# A nanobody against Hypoxic response protein 1

The target is Hypoxic response protein 1 from Actinoalloteichus.

Target sequence: MTAARHIMTPDPAFLRVEETLHSAVSRIQELDVESMPVCDSDGGLVAMLGQRDIMRQVLAGGLGRERTTIGELDGDKPVSILPDDSAEGLINIMIDHRLRRLPVLDGSRLIGVVSLAAAGEAMPDGDVALLIEALSIP

Starting nanobody, numbered sequentially along the chain: QVQLVESGGGLVQAGGSLRLSCAASGFIFRIRVMYWYRQAPGKEREWVAAINLSNGDTEYADSVKGRFTISRDNAKNTVYLQMNSLKPEDTAVYYCYVPAKYRYWGQGTQVTVSA

Folding the sequences together gives this model.
């Protein structure tokens, strides 16, 4: 079994709550990722922010102002994982929450991000059905 | 929702043995790996052992290798932690843990190892 700490991207690029939604979209698109961690001034993780959620709020809520910040968004606490969670456990969380990226927290500290691809590659042989189900995550 | 119930903790002298149990119930069909963690007073919770319920593969923290054995009874949805050659530094609350739809923790069971 392979632990999240061994397959994560350490010290990930992150957004701050005071960044504008326009800046956030630009950074997410530049990095070509499904979501990015959002941190407060103390370095605590407050969200995993995806491009689709930003676009939905901009279009539906009239939030086209350049000054609208990430901190103004509503959101639930992010789904997170522990450094010693195994790849099999991570994929179940990804499937259950329909997420392709998960933040790794050590206590309250963001230390990394695990992608679905990294988790899938680390899985033991014989878990093909679980991998097929995970591929249905948009 | 998953419920986890630990049992088997207690007071034991150094060099002794205990066997912990963790029974899982509720919506459990996607549980692939079950874990033991522990938390000593004034310390952060730390990983101890893991078992893959499908194939029986096990992993251990270095501090317990050779002394602790994790095992399973899939018919009862239960995992066990056999703890041998216990040391005072093994004193902690032991937790069963499952990363499923949510992170599920049991209530913990106290293990105390006296010198």
């Amino acid at each position: 079994m392979t632990a999240a700490r061994h397959i994560m991207t350490p010290d990930p690029a992150f957004l701050r709550v005071e960044e504008t939604l326009h800046s956030a979209v630009s950074r997410i698109q530049e990095l070509d990722v499904e979501s990015m961690p959002v941190c407060d001034s103390d370095g605590g993780l407050v969200a995993m922010l995806g491009q689709r959620d930003i676009m939905r709020q901009v279009l539906a809520g009239g939030l086209g102002r350049e000054r609208t910040t990430i901190g103004e968004l509503d959101g639930d606490k992010p789904v997170s994982i522990l450094p010693d969670d195994s790849a099999e456990g991570l994929i179940n969380i990804m499937i259950d929450h329909r997420l392709r990226r998960l933040p790794v927290l050590d206590g309250s500290r963001l230390i990394g991000v695990v992608s679905l691809a990294a988790a899938g590659e680390a899985m033991p042989d014989g878990d093909v059905a679980l991998l097929i189900e995970a591929l249905s995550i948009p | 929702q998953v419920q986890l119930v630990e049992s088997g903790g207690g007071l034991v002298q150094a060099g002794g043995s205990l066997r912990l149990s963790c029974a899982a119930s509720g919506f459990i069909f996607r549980i692939r790996v079950m874990y033991w963690y522990r938390q000593a007073p004034g310390k952060e919770r730390e990983w101890v052992a893991a078992i893959n319920l499908s194939n029986g593969d096990t992993e251990y923290a270095d501090s317990v290798k050779g002394r602790f054995t994790i095992s399973r009874d899939n018919a009862k949805n239960t995992v066990y932690l056999q703890m041998n050659s216990l040391k005072p530094e093994d004193t902690a609350v032991y937790y069963c843990y499952v990363p499923a739809k949510y992170r599920y923790w049991g209530q913990g069971t106290q293990v105390t190892v006296s010198a």

Every structure and outcome described here was computed, and none was measured.

## The binder's three CDR loops

Trial 1 made the edit Arg32Asn in the binder's CDR1, and predicted binding was weaker. The edit replaced a long, positive side chain with a short, neutral amide. Neither version could be placed reliably on the target, so no particular contact could be blamed. The starting sequence remained the working design.

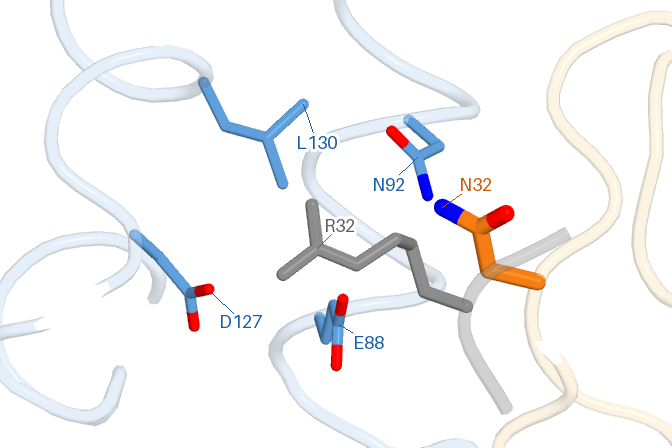
Binder edit Arg32Asn near target Glu88, Asn92, Asp127 and Leu130, with the old side chain in gray, the new one in orange and target residues in blue. Throughout, dashed lines are the polar contacts of just the one model drawn; the text goes by what most predictions agree on, which may be fewer bonds.

Trial 2 combined Asn52Gln/Lys101Arg, in CDR2 and CDR3, and was disfavored by the calculation. Both edits were conservative, one lengthening an amide and the other preserving a positive charge. The binding mode stayed uncertain and their effects could not be separated. Neither was kept.

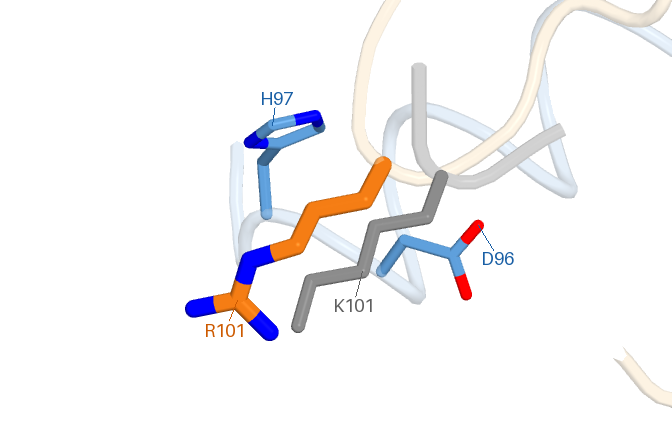
Binder edit Lys101Arg, with target Asp96 and His97.

In trial 3, Asn52Lys/Tyr97Lys was predicted to bind worse. It added positive charge to CDR2 and CDR3 at the cost of an amide and an aromatic ring. Again there was no dependable model of the complex to explain the result, and the working design was unchanged.

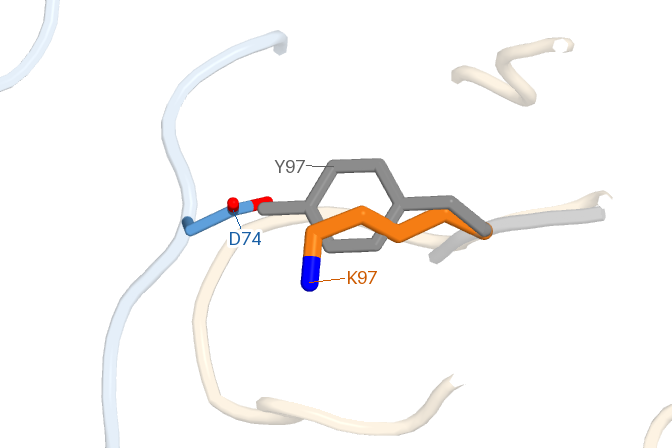
Binder edit Tyr97Lys near target Asp74, with the old binder superimposed on the new pose.

Trial 4 introduced Ser54Arg/Ala100Leu, and predicted binding was far stronger. The nanobody now took up a well-defined position. Its Arg54, in CDR2, grazed target Asp127 and Leu130, while its Leu100, in CDR3, lay at the edge of a patch formed by target Val79, Ile93 and His97.

A positive side chain near an aspartate and a hydrophobic one near valine and isoleucine were both plausible matches. Such light contacts did not fully explain so large a gain, however, and neither edit could be credited alone. Both entered the working design.

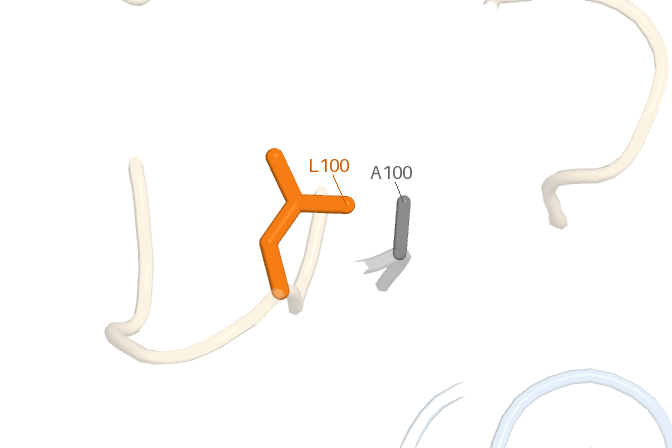
Binder edit Ala100Leu, with no target residue near enough to be drawn.

## Contacts near target Gly89 and His97

The edits of trial 5, Val33Met/Lys101Arg, were predicted to be very damaging. In the working design, binder Val33 in CDR1 rested against Glu88 and Gly89 of a target helix, and binder Lys101 lay against target His97. The variant had no reliable placement. Glycine lets a neighbor approach a helix closely, so methionine may have been too long for a space that suited valine, although this trial alone could not assign blame. The pair was discarded.

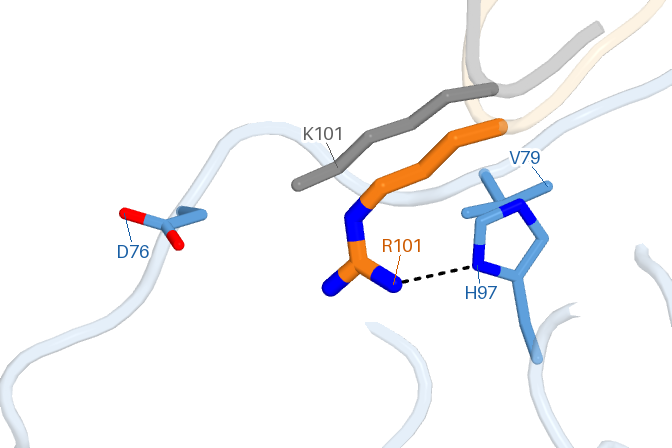
Binder edit Lys101Arg, with target Asp76, Val79 and His97.

Trial 6 tested Lys101Arg by itself, and it was predicted to be advantageous. The arginine kept the lysine's contact with target His97, added packing against target Val79 and formed a hydrogen bond to the backbone of target Lys77. Its flat guanidinium group, which offers more hydrogen-bond donors than a lysine amine, probably helped it span the target's loop and helix.

Arg101 was carried forward. Since the edit was favored alone on this background, Val33Met was the likely source of the loss in trial 5.

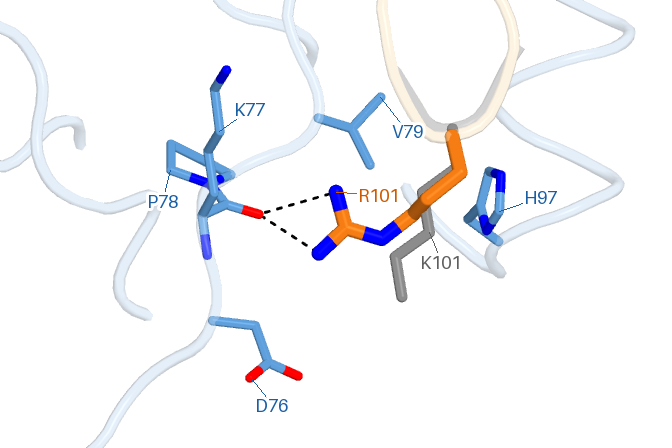
Binder edit Lys101Arg, with target Asp76, Lys77, Pro78, Val79 and His97.

## Contacts near target Asp85 and Glu88

In trial 7, Asp57Glu/Pro99Leu gave weaker predicted binding. Binder Asp57 in CDR2 had only brushed target Met1, whereas the longer glutamate came close to the like charge of target Glu88. In CDR3, Leu99 retained the proline's packing against target Asp85 and Ile93 and also reached Ile81.

Elsewhere, binder Arg101 lost its hydrogen bond to the target Lys77 backbone, and binder Arg103 no longer packed against target Ser80. Charge repulsion, a disturbed CDR3 or both could have been responsible. Neither edit was retained.

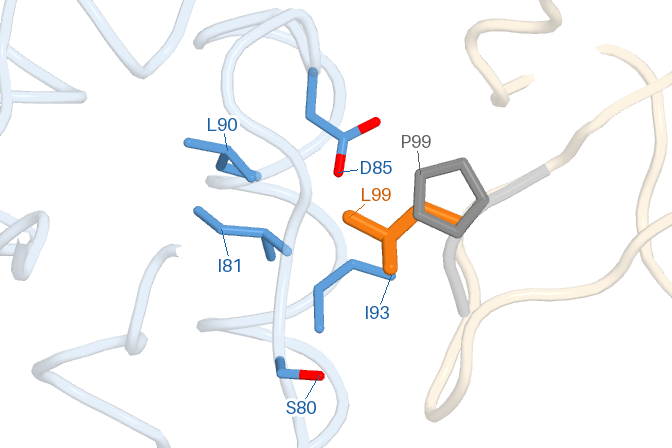
Binder edit Pro99Leu, with target Ser80, Ile81, Asp85, Leu90 and Ile93.

Trial 8 paired Tyr35Trp/Leu100Gly and was strongly disfavored by the calculation. Binder Tyr35 in CDR1 had lain against target Asp85 and hydrogen-bonded to the backbone of Ser86, while binder Leu100 had lightly contacted target Val79, Ile93 and His97. The variant could not be positioned with confidence.

Tryptophan is bulkier than tyrosine and lacks its hydroxyl, and glycine removes a hydrophobic side chain while making a loop more flexible. Either change might have unsettled the interface, so the cause stayed open. The working design kept Tyr35 and Leu100.

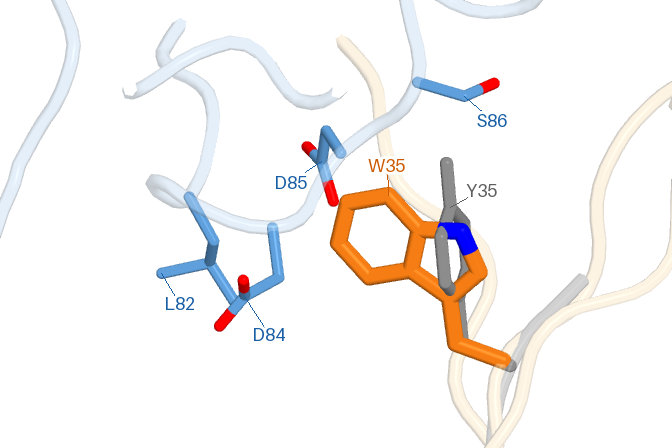
Binder edit Tyr35Trp near target Leu82, Asp84, Asp85 and Ser86, with the variant superimposed on the earlier design's pose.

With Asn52Arg, trial 9 was predicted to bind much worse. Binder Asn52 had made only glancing contact with target Met1 and Glu88, and an arginine might have seemed a good partner for that glutamate. Instead, the model no longer settled on a clear binding mode. The sparse contacts did not explain this, though the asparagine may have suited the local space or supported the shape of CDR2. The edit was dropped.

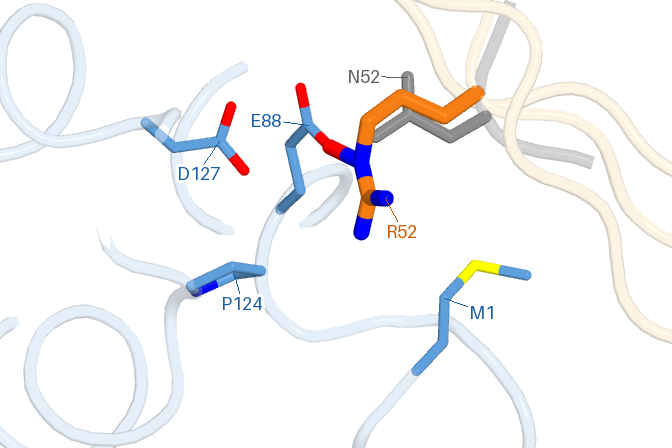
Binder edit Asn52Arg, with target Met1, Glu88, Pro124 and Asp127.

## CDR2, CDR3 and the target's loops

Trial 10 isolated Pro99Leu, which was expected to hurt binding. The leucine packed against target Ile81 and Ile93 but gave up the proline's contact with Asp85. Binder Arg101 gained a hydrogen bond to target His97 while losing the one to the Lys77 backbone, and binder Arg103 lost its packing against target Ser80 and Ile81.

The changes at these arginines resembled those in trial 7. Proline restricts the backbone, so it probably held CDR3 in a shape that positioned its neighbors well, a benefit that leucine's hydrophobic contacts could not replace. Pro99 stayed.

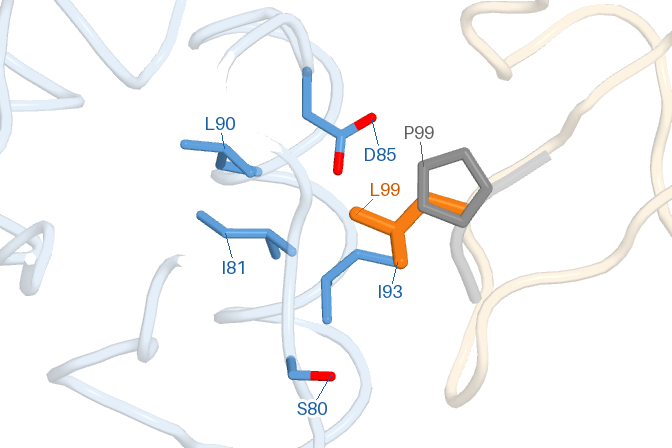
Binder edit Pro99Leu on its own, with target Ser80, Ile81, Asp85, Leu90 and Ile93.

Tyr102Glu, the edit in trial 11, was predicted to be highly damaging. Binder Tyr102 in CDR3 had packed against target Lys77, and with glutamate there the complex had no trustworthy arrangement. The opportunity to pair opposite charges did not compensate. An aromatic ring can lie along a lysine's hydrocarbon stem, and that broad contact may have mattered more than an exposed salt bridge could. The tyrosine was retained.

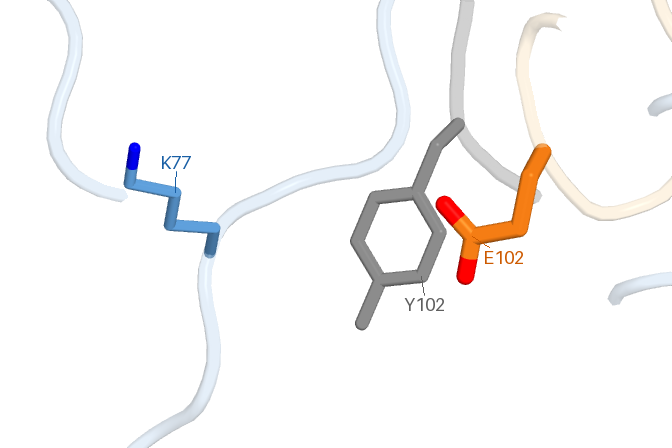
Binder edit Tyr102Glu, with target Lys77.

For trial 12, Asn52Gln/Pro99Leu, predicted binding was far weaker. Binder Gln52 packed against target Glu88, which the asparagine had only skimmed, and binder Leu99 contacted target Ile81, Asp85 and Ile93. Binder Arg101 lost both its hydrogen bond to the target Lys77 backbone and its packing against Val79, while binder Arg103 lost its packing against target Ser80.

The decline exceeded that of Pro99Leu alone, suggesting that glutamine added a cost despite its closer contact. Both edits were set aside.

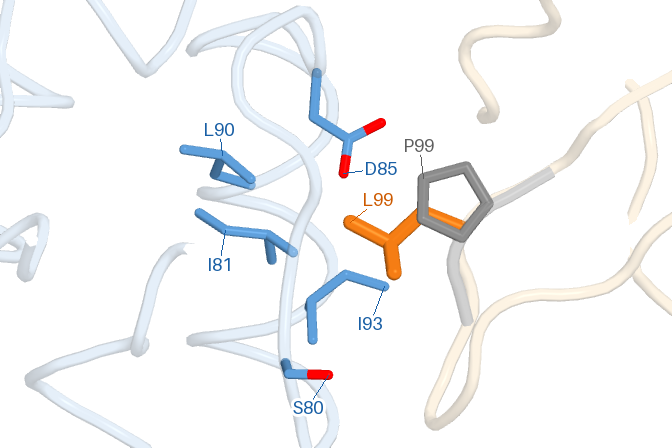
Binder edit Pro99Leu in the Asn52Gln variant, with target Ser80, Ile81, Asp85, Leu90 and Ile93.

Trial 13 made Asn52Asp, which was expected to hurt binding severely. Like the asparagine, the aspartate only grazed target Met1 and Glu88, so the contacts offered little explanation. A negative charge near Glu88 may have been unfavorable, but charge repulsion could not account for the losses with arginine and glutamine. Together, the variants suggested that binder position 52 needed a side chain that was both short and neutral. Asn52 remained.

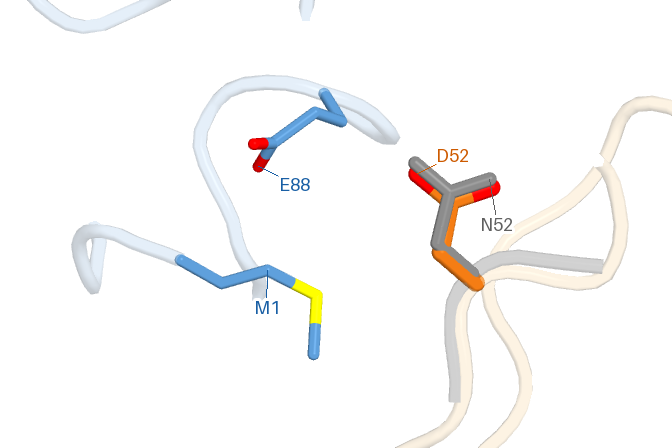
Binder edit Asn52Asp, with target Met1 and Glu88.

In trial 14, Arg103Asn was predicted to be tolerated, with essentially no change in binding. Binder Arg103 in CDR3 had hydrogen-bonded to target Ser80 and packed along Ser80, Ile81 and Leu82. Asparagine gave up that packing but formed a hydrogen bond to the Ser80 backbone. A polar link to this loop may therefore have been enough, without arginine's length or charge. As there was no gain, the working design kept Arg103.

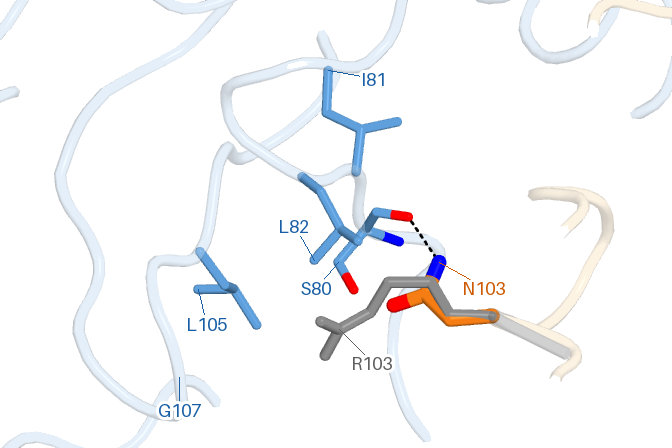
Binder edit Arg103Asn, with target Ser80, Ile81, Leu82, Leu105 and Gly107.

Trial 15 brought together Asp57Glu/Tyr102Glu and was predicted to bind far worse. Binder Asp57 had lightly touched target Met1, and binder Tyr102 had rested on target Lys77. The variant lacked a dependable placement. Because Tyr102Glu alone had already caused a large loss, the result said little about Asp57Glu. Neither edit was adopted.

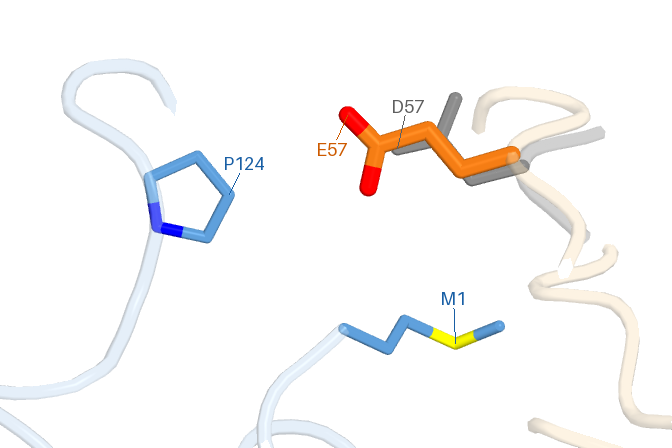
Binder edit Asp57Glu, with target Met1 and Pro124.

## The interface as a whole

The best design overall came from trial 6 and carried Ser54Arg/Ala100Leu/Lys101Arg. It was predicted to bind far better than the starting nanobody, and its interface was modelled with confidence.

Final sequence: QVQLVESGGGLVQAGGSLRLSCAASGFIFRIRVMYWYRQAPGKEREWVAAINLRNGDTEYADSVKGRFTISRDNAKNTVYLQMNSLKPEDTAVYYCYVPLRYRYWGQGTQVTVSA

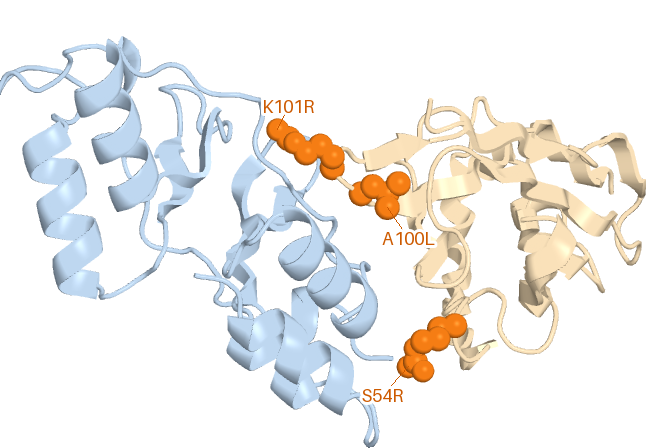
The whole final complex, with the target in pale blue, the binder in pale orange and the side chains that differ from the start as orange spheres.

The predictions favored a CDR3 fitted along the target's Lys77 to Asp85 loop and the neighboring helix. In the binder, this meant proline at 99 against target Asp85 and Ile93, arginine at 101 reaching the target Lys77 backbone, Val79 and His97, and tyrosine at 102 against target Lys77. Position 103 accepted either arginine or asparagine as a hydrogen-bond partner for target Ser80. Leu100 and Arg54 were favored as a pair, with the arginine forming a salt bridge to target Asp127 in the final model.

Other modelled contacts were not tested individually in this complex. Binder Ile31 hydrogen-bonded through its backbone to target Asn92, Arg32 formed a salt bridge with target Asp96, and the compact Val33 sat against target Gly89. Aromatic side chains covered the target's Leu82 to Ser86 stretch: binder Tyr37, Tyr97 and Trp105 lay on Leu82, Trp47 lay on Asp84, and Tyr97 and Tyr35 hydrogen-bonded to Asp85 and the Ser86 backbone, respectively. Binder Glu44 remained near the like charge of target Asp106.

The predictions argued against lengthening or charging binder Asn52, replacing Pro99 with leucine, exchanging the Tyr102 ring for an acid and, less directly, enlarging Val33. They favored short side chains near target Glu88 and Gly89, aromatic packing on the target's loop, and arginines placed where they could reach a specific partner.